# A helical minibinder against PYRAB13000

A phenylalanine was the most distinctive residue at the site studied on PYRAB13000, a putative transcriptional regulatory protein from Pyrococcus abyssi. Its aromatic ring lay near a helix bearing aliphatic side chains and a loop rich in charged ones.

Target sequence: MKTFLTEQQIKVLVLRAKGLKQSEIARILKTTRANVSILEKRALEKIEKARNTLLLWEQINSKVSVSVKAGEDIFTIPDRLFKEADKAGVKVPYSTAEIIAFLVEHAPIEDRLAKRDFVIFLDSKNRLRISECLINFVEEGIGND

Starting binder, 68 residues: NEILEELDELRQLIIKLISILVKIIEELERNGADPKIIKIYKEMLNEALKMISVVKRMEKEEEEKASD

Folding the sequences together gives this model.
């Protein structure tokens, strides 16, 4: 099975998961602690990029999404989400209270207001997700002359 | 990290309180309750949101202490 991780990166992550310090890993792999630190950092960066790629794929395929701009009141979002779901013929399996709780826990907010632009959407399993990747630039037109 | 675990527990409790307050406010609005009572619960909701901001800040500060 192919992944984006190299064999050396996998070894470092496995040994870190077992609780070994970077110096101990360096001895096992016959390399420097500095190199182990670099391998780990790069491995974790690849993992984070992979997570973001999968989230973006779910966002692209979502039938129900709401784009939120910085400064917007998050209490306006549940009705907007229900309205989009109605258009798509999708039943939202969450109450207003559940959507607000999700936003408070996962969205970039301060008090009631969005701190940054984000999208809230239903993924392929009807779970709420937050993405800060804005993809409406494609719809606004690669060919928008 | 016991401090981060306690902060996570506190944050989850406050989020549950926020969820409860939203439900209360919706029920009161649906039943045409006294606007003064609804305002009190909305003020409580605003305070709970401020508490979340405080806890999130404390979590970030504690995470920065734990990183090398």
């Amino acid at each position: 099975m192919k992944t984006f991780l190299t064999e050396q990166q996998i070894k470092v992550l496995v040994l870190r998961a077992k609780g070994l310090k970077q110096s101990e890993i360096a001895r096992i792999l016959k390399t420097t602690r500095a190199n182990v630190s670099i391998l780990e950092k790069r491995a974790l960066e690849k993992i984070e990029k992979a997570r973001n790629t999968l989230l973006l794929w779910e966002q692209i395929n979502s039938k129900v999404s709401v784009s939120v701009k910085a400064g917007e009141d998050i209490f306006t979002i549940p009705d907007r989400l229900f309205k989009e779901a109605d258009k798509a013929g999708v039943k939202v399996p969450y109450s207003t209270a559940e959507i607000i709780a999700f936003l408070v826990e996962h969205a970039p907010i301060e008090d009631r207001l969005a701190k940054r632009d984000f999208v809230i959407f239903l993924d392929s399993k009807n779970r709420l997700r937050i993405s800060e990747c804005l993809i409406n630039f494609v719809e606004e037109g690669i060919g928008n002359d | 990290n016991e401090i981060l675990e306690e902060l996570d527990e506190l944050r989850q409790l406050i989020i549950k309180l926020i969820s409860i307050l939203v439900k209360i406010i919706e029920e009161l609005e649906r039943n045409g309750a006294d606007p003064k009572i609804i305002k009190i619960y909305k003020e409580m909701l605003n305070e709970a949101l401020k508490m979340i901001s405080v806890v999130k800040r404390m979590e970030k500060e504690e995470e920065e202490k734990a990183s090398d």

Every structure and outcome here was predicted by computation, and none was tested experimentally. Target residues are identified as such; all others belong to the binder.

At the start, the binder's first helix ran along target residues Thr96 to Glu105, its second helix met the target loop from Glu110 to Arg112, and both touched target Phe75. Each variant was made from, and compared with, the baseline: the best design up to that point.

## The two binder helices

Valine in place of Ile38 was predicted to be neutral. Neither side chain at this second-helix position made steady contact with the target. Elsewhere, Arg11 lost its salt bridge to target Glu105 at no evident cost. The baseline stayed as it was.

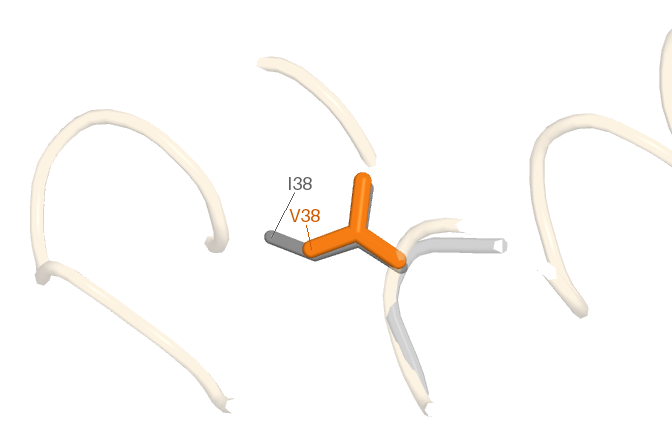
Valine in place of Ile38, with no target residue near enough to draw; close-ups show old side chains in gray, new ones in orange and target residues in blue. The close-ups each come from a single predicted structure, whose polar contacts are dashed; the text counts only contacts that most of the models share.

A variant with phenylalanine in place of Ile18 and isoleucine in place of Leu45 scored far below the baseline and was dropped. Ile18, on the first helix, had rested against target Val104, and Leu45, on the second, against target Phe75. Afterward the binder could not be placed reliably. A bulky ring or a branch closer to the backbone may have spoiled the fit, even though both positions remained hydrophobic.

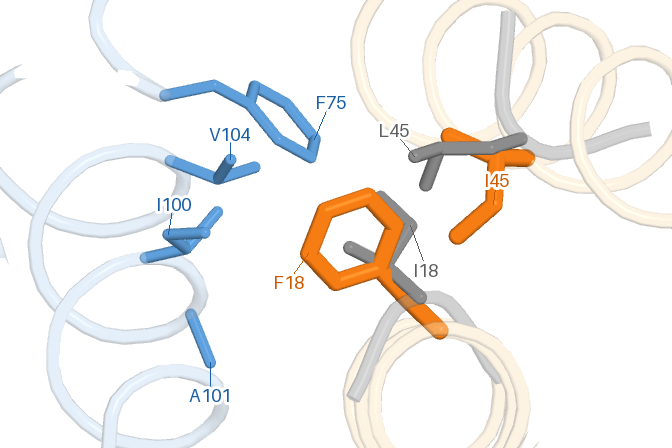
Phenylalanine in place of Ile18 and isoleucine in place of Leu45, with target Phe75, Ile100, Ala101 and Val104.

Threonine in place of Ser53 was slightly favored by the calculation and entered the baseline. From the second helix, serine had hydrogen-bonded to target Glu110 and Asp111. Threonine gave up the first bond but kept those to the side chain and backbone of target Asp111. It retains the hydroxyl and adds a methyl group, which perhaps fitted more snugly against the loop.

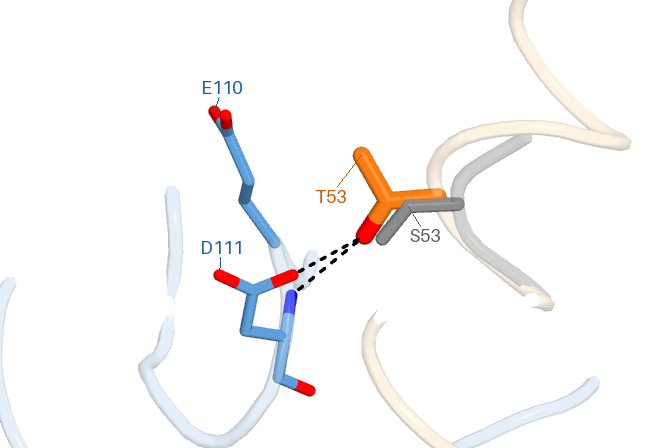
Threonine in place of Ser53, with target Glu110 and Asp111.

## The face of the first helix

With threonine in place of Ile15, phenylalanine in place of Tyr41 and asparagine in place of Glu62, the design underperformed in silico and was set aside. Ile15 had packed against target Ala101, Val104 and Glu105. The smaller, polar threonine gained a hydrogen bond to target Glu105 but no longer reached the valine. Gln12 also lost its bond to that glutamate, and Val22 its contact with target Thr96. Positions 41 and 62 had no steady contacts, making position 15 the likeliest cause, though it was not tested alone.

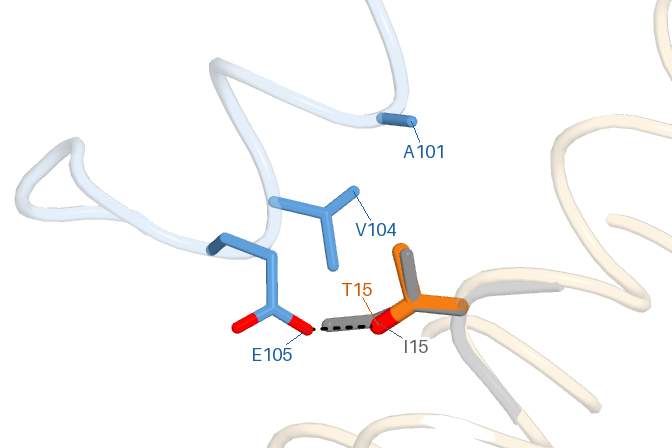
Threonine in place of Ile15, with target Ala101, Val104 and Glu105.

Histidine in place of Gln12, glutamate in place of Val22 and histidine in place of Lys50 were together predicted to be strongly deleterious, and were not kept. Gln12 had hydrogen-bonded to target Glu105, Lys50 had grazed target Asp111, and Val22 had nestled among target Phe75, Thr96, Ala97 and Ile100. No trustworthy arrangement of the complex remained. Burying a carboxylate in such nonpolar surroundings is costly, which made position 22 the leading suspect.

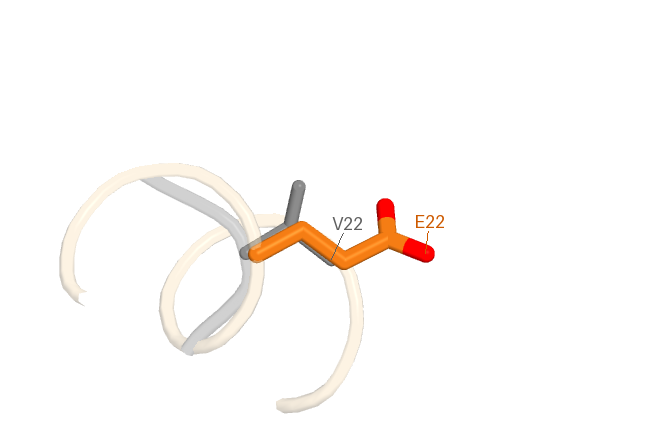
Glutamate in place of Val22, with the old binder overlaid on the new pose and no target residue near enough to draw.

## Around target Phe75 and the charged loop

The variant carrying leucine in place of Gln12 and asparagine in place of Leu49 was expected to be a much weaker binder, so the baseline stood. Leu49, on the second helix, had lain against target Phe75, Asp111 and Arg112; now the binder's position was uncertain. Asparagine offers little nonpolar surface to a ring, and leucine cannot reproduce the hydrogen bond from Gln12 to target Glu105. Either loss could have mattered.

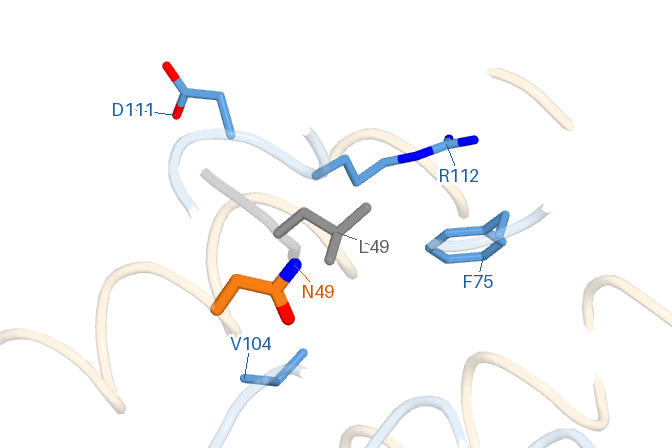
Asparagine in place of Leu49, with target Phe75, Val104, Asp111 and Arg112.

Next came lysine in place of Gln12, isoleucine in place of Lys23 and histidine in place of Leu49, a combination heavily disfavored by the calculation and discarded. It altered the same two contact positions, along with a first-helix lysine that had leaned on target Ala97. Without a dependable model of the complex, the new contacts could not be read, although a polar ring may have been a poor replacement for leucine.

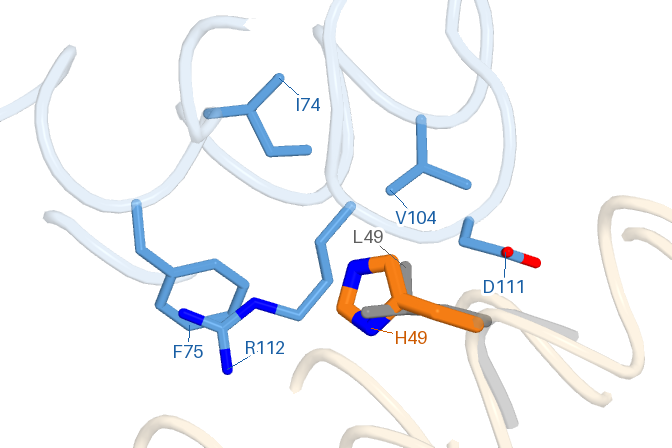
Histidine in place of Leu49, with target Ile74, Phe75, Val104, Asp111 and Arg112.

Arginine in place of Lys50 scored about level with the baseline and was not adopted. Both long, positive side chains only brushed target Asp111, consistent with a position at the rim of the interface.

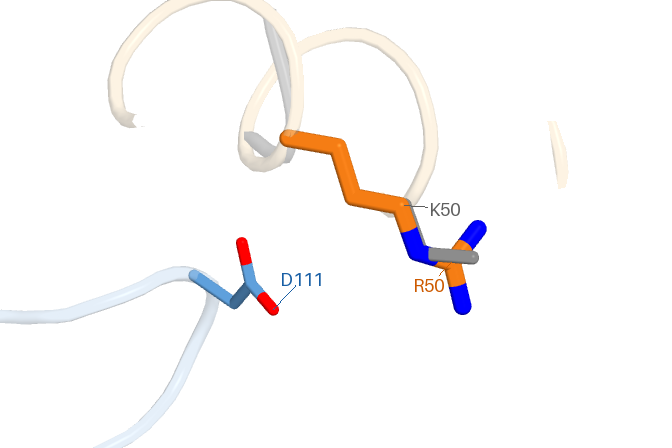
Arginine in place of Lys50, with target Asp111.

Arginine in place of Leu49 scored far below the baseline and was rejected. The packing against target Phe75, Asp111 and Arg112 gave way to a complex with no well-defined geometry. This variant isolated position 49. The likely lesson was that this spot needed a nonpolar side chain, able to cover the ring and the carbon portions of the charged loop residues.

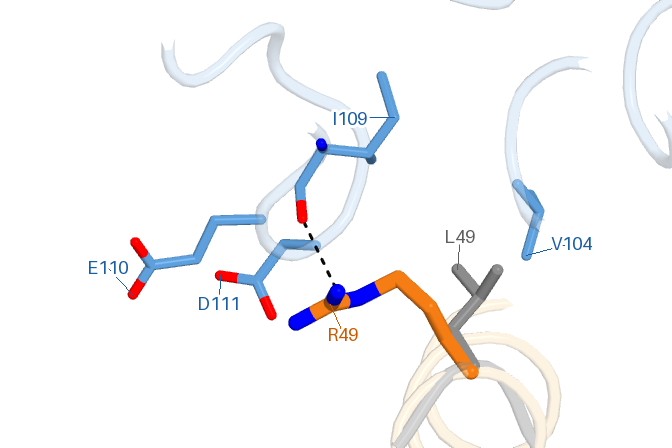
Arginine in place of Leu49, with the old binder overlaid on the new pose and target Val104, Ile109, Glu110 and Asp111 drawn.

A variant combining tyrosine in place of Leu45, threonine in place of Leu49 and tyrosine in place of Lys50 underperformed severely in silico and went no further. Both leucines had contacted target Phe75, while the lysine had only skimmed target Asp111. The binder found no convincing placement, plausibly because both leucines were exchanged for more polar residues of different shape.

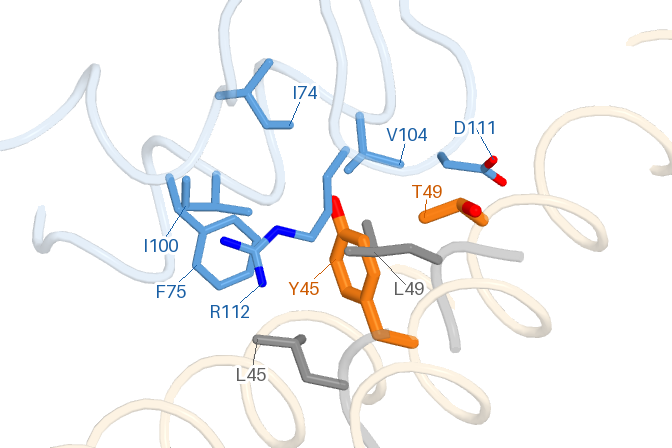
Tyrosine in place of Leu45 and threonine in place of Leu49, with target Ile74, Phe75, Ile100, Val104, Asp111 and Arg112.

The calculation strongly disfavored tryptophan in place of Ile18 paired with phenylalanine in place of Val22, and neither was retained. Ile18 had met target Val104, and Val22 the patch beside target Phe75. With the aromatic pair, the binding mode was unresolved. The rings may have been too large to let the helices approach closely.

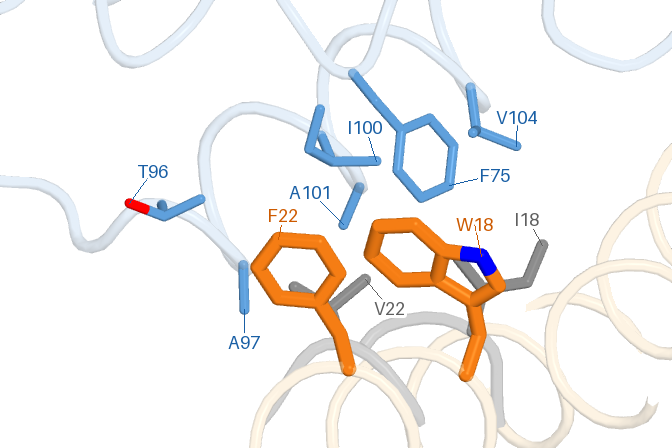
Tryptophan in place of Ile18 and phenylalanine in place of Val22, with target Phe75, Thr96, Ala97, Ile100, Ala101 and Val104.

## Along the second helix

With glutamate in place of Asn46, valine in place of Ile52 and leucine in place of Ala66, the design was expected to be a stronger binder and became the baseline. Asn46 had hardly reached target Arg112, whereas glutamate formed a salt bridge with it. The smaller Val52 still packed against target Val104, although Ile18 ceased to, and position 66 had no steady contact before or after. The new charge pair was the most plausible explanation, but no variant isolated it.

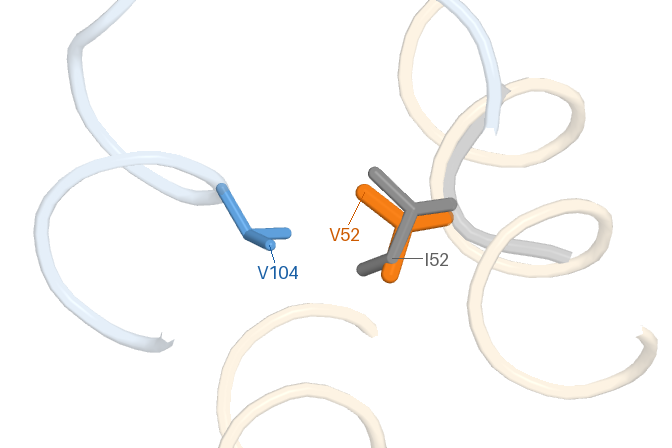
Valine in place of Ile52, with target Val104.

Histidine in place of Tyr41 with alanine in place of Ser67 was predicted to be neutral, leaving the baseline unchanged. Neither position engaged the target steadily in either form. The salt bridge from Arg11 to target Glu105 reappeared without evident benefit, again suggesting that it counted for little.

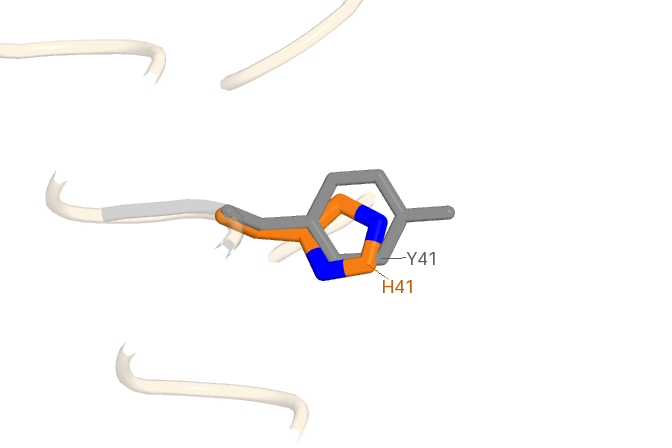
Histidine in place of Tyr41, with no target residue near enough to draw.

Glutamine in place of Leu49, arginine in place of Lys50 and isoleucine in place of Val52 together scored far below the baseline and were abandoned. Leu49 had spanned target Phe75 and the loop, Lys50 had lightly touched target Asp111, and Val52 had met target Val104. The new complex was too uncertain to interpret. Because Arg50 and Ile52 had each been tolerated earlier, suspicion fell on the polar glutamine.

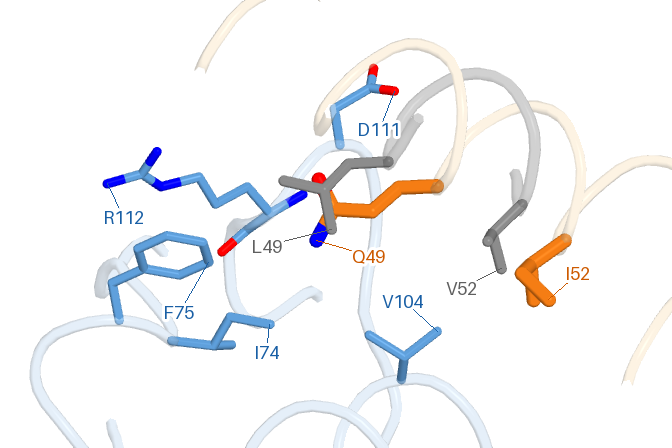
Glutamine in place of Leu49 and isoleucine in place of Val52, with target Ile74, Phe75, Val104, Asp111 and Arg112.

## The rim of the interface and beyond

Alanine in place of Ser19 with threonine in place of Lys23 slightly outperformed the baseline in silico, and both were carried forward. On the first helix, Ser19 had grazed target Ala97, and alanine grazed target Ala101 as well. Thr23 touched target Ala97 more lightly than lysine had. Alanine favors helices and may have suited this small nonpolar patch, but the two effects were not separated.

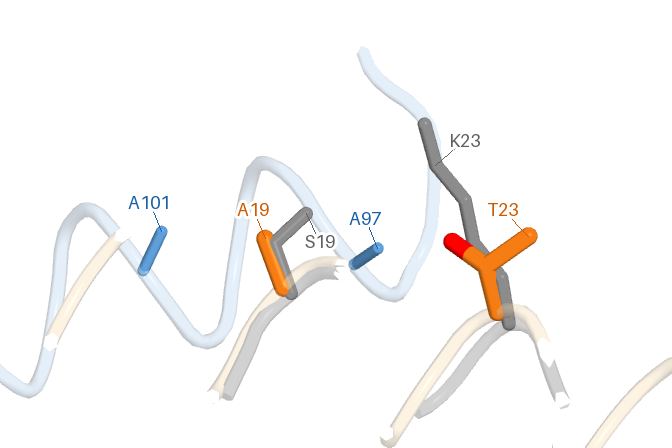
Alanine in place of Ser19 and threonine in place of Lys23, with target Ala97 and Ala101.

Isoleucine in place of Leu10 together with lysine in place of Val54 was predicted to be slightly beneficial, and the pair joined the baseline. These positions, one on each helix, made no steady target contact before or after, so the contacts did not explain the gain.

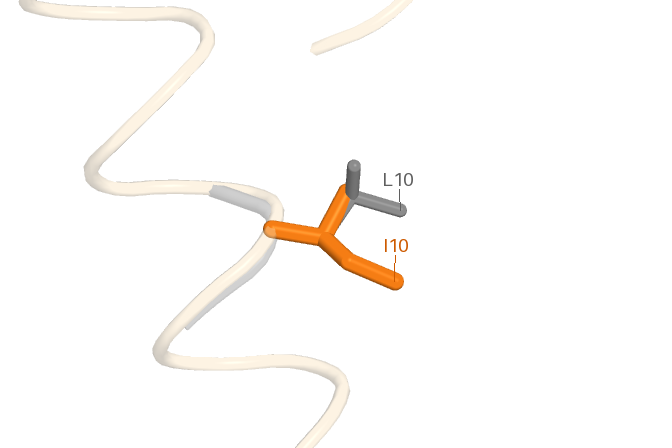
Isoleucine in place of Leu10, with no target residue near enough to draw.

A variant with isoleucine in place of Glu9, phenylalanine in place of Ile40 and arginine in place of Lys60 scored about the same as the baseline and was not kept. None of the original residues had steadily contacted the target, but Arg60 came near the like charge of target Lys115. Meanwhile Lys50 settled against target Asp111, and Gln12 lost its hydrogen bond to target Glu105. These changes may have been minor or may have cancelled out.

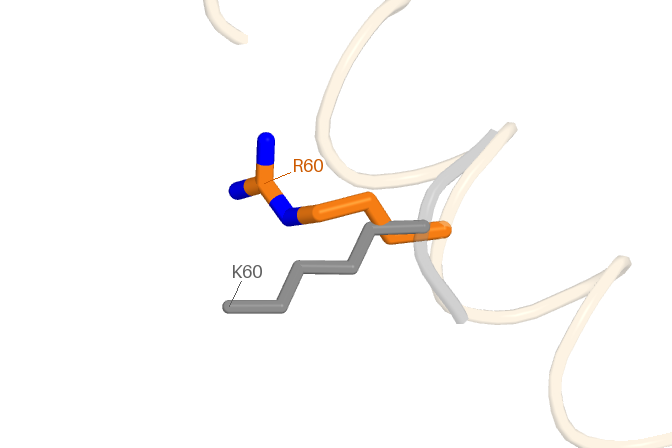
Arginine in place of Lys60, with no target residue near enough to draw.

## The interface as a whole

The best design overall: NEILEELDEIRQLIIKLIAILVTIIEELERNGADPKIIKIYKEMLEEALKMVTKVKRMEKEEEEKLSD

It carried Ile10, Ala19, Thr23, Glu46, Val52, Thr53, Lys54 and Leu66 as its substitutions. It scored far above the starting design, and its interface was predicted with confidence.

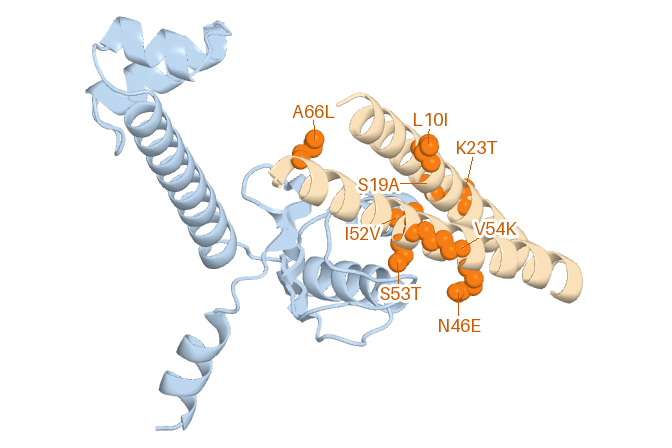
The final complex, with the target in pale blue, the binder in pale orange and side chains that differ from the start as orange spheres.

The predictions favored an aliphatic core: Val22, Leu45 and Leu49 around target Phe75, with Ile15 and Val52 against target Val104. The evidence was firmest for Leu49, although no other aliphatic residue was tried there.

Around that core they favored matched polar partners: threonine at 53 bonding to target Asp111 and, less certainly, glutamate at 46 facing target Arg112 and small residues at 19 and 23. Further hydrogen bonds in the final model ran from Gln12 to target Glu105, from Glu26 to target Thr96 and from Lys56 to the backbone of target Val104.

The predictions argued against polar or charged residues at 15, 22 and 49, and against large aromatics at 18, 22 and 45. Apart from arginine at 49, each of those warnings rested on substitutions made in combination.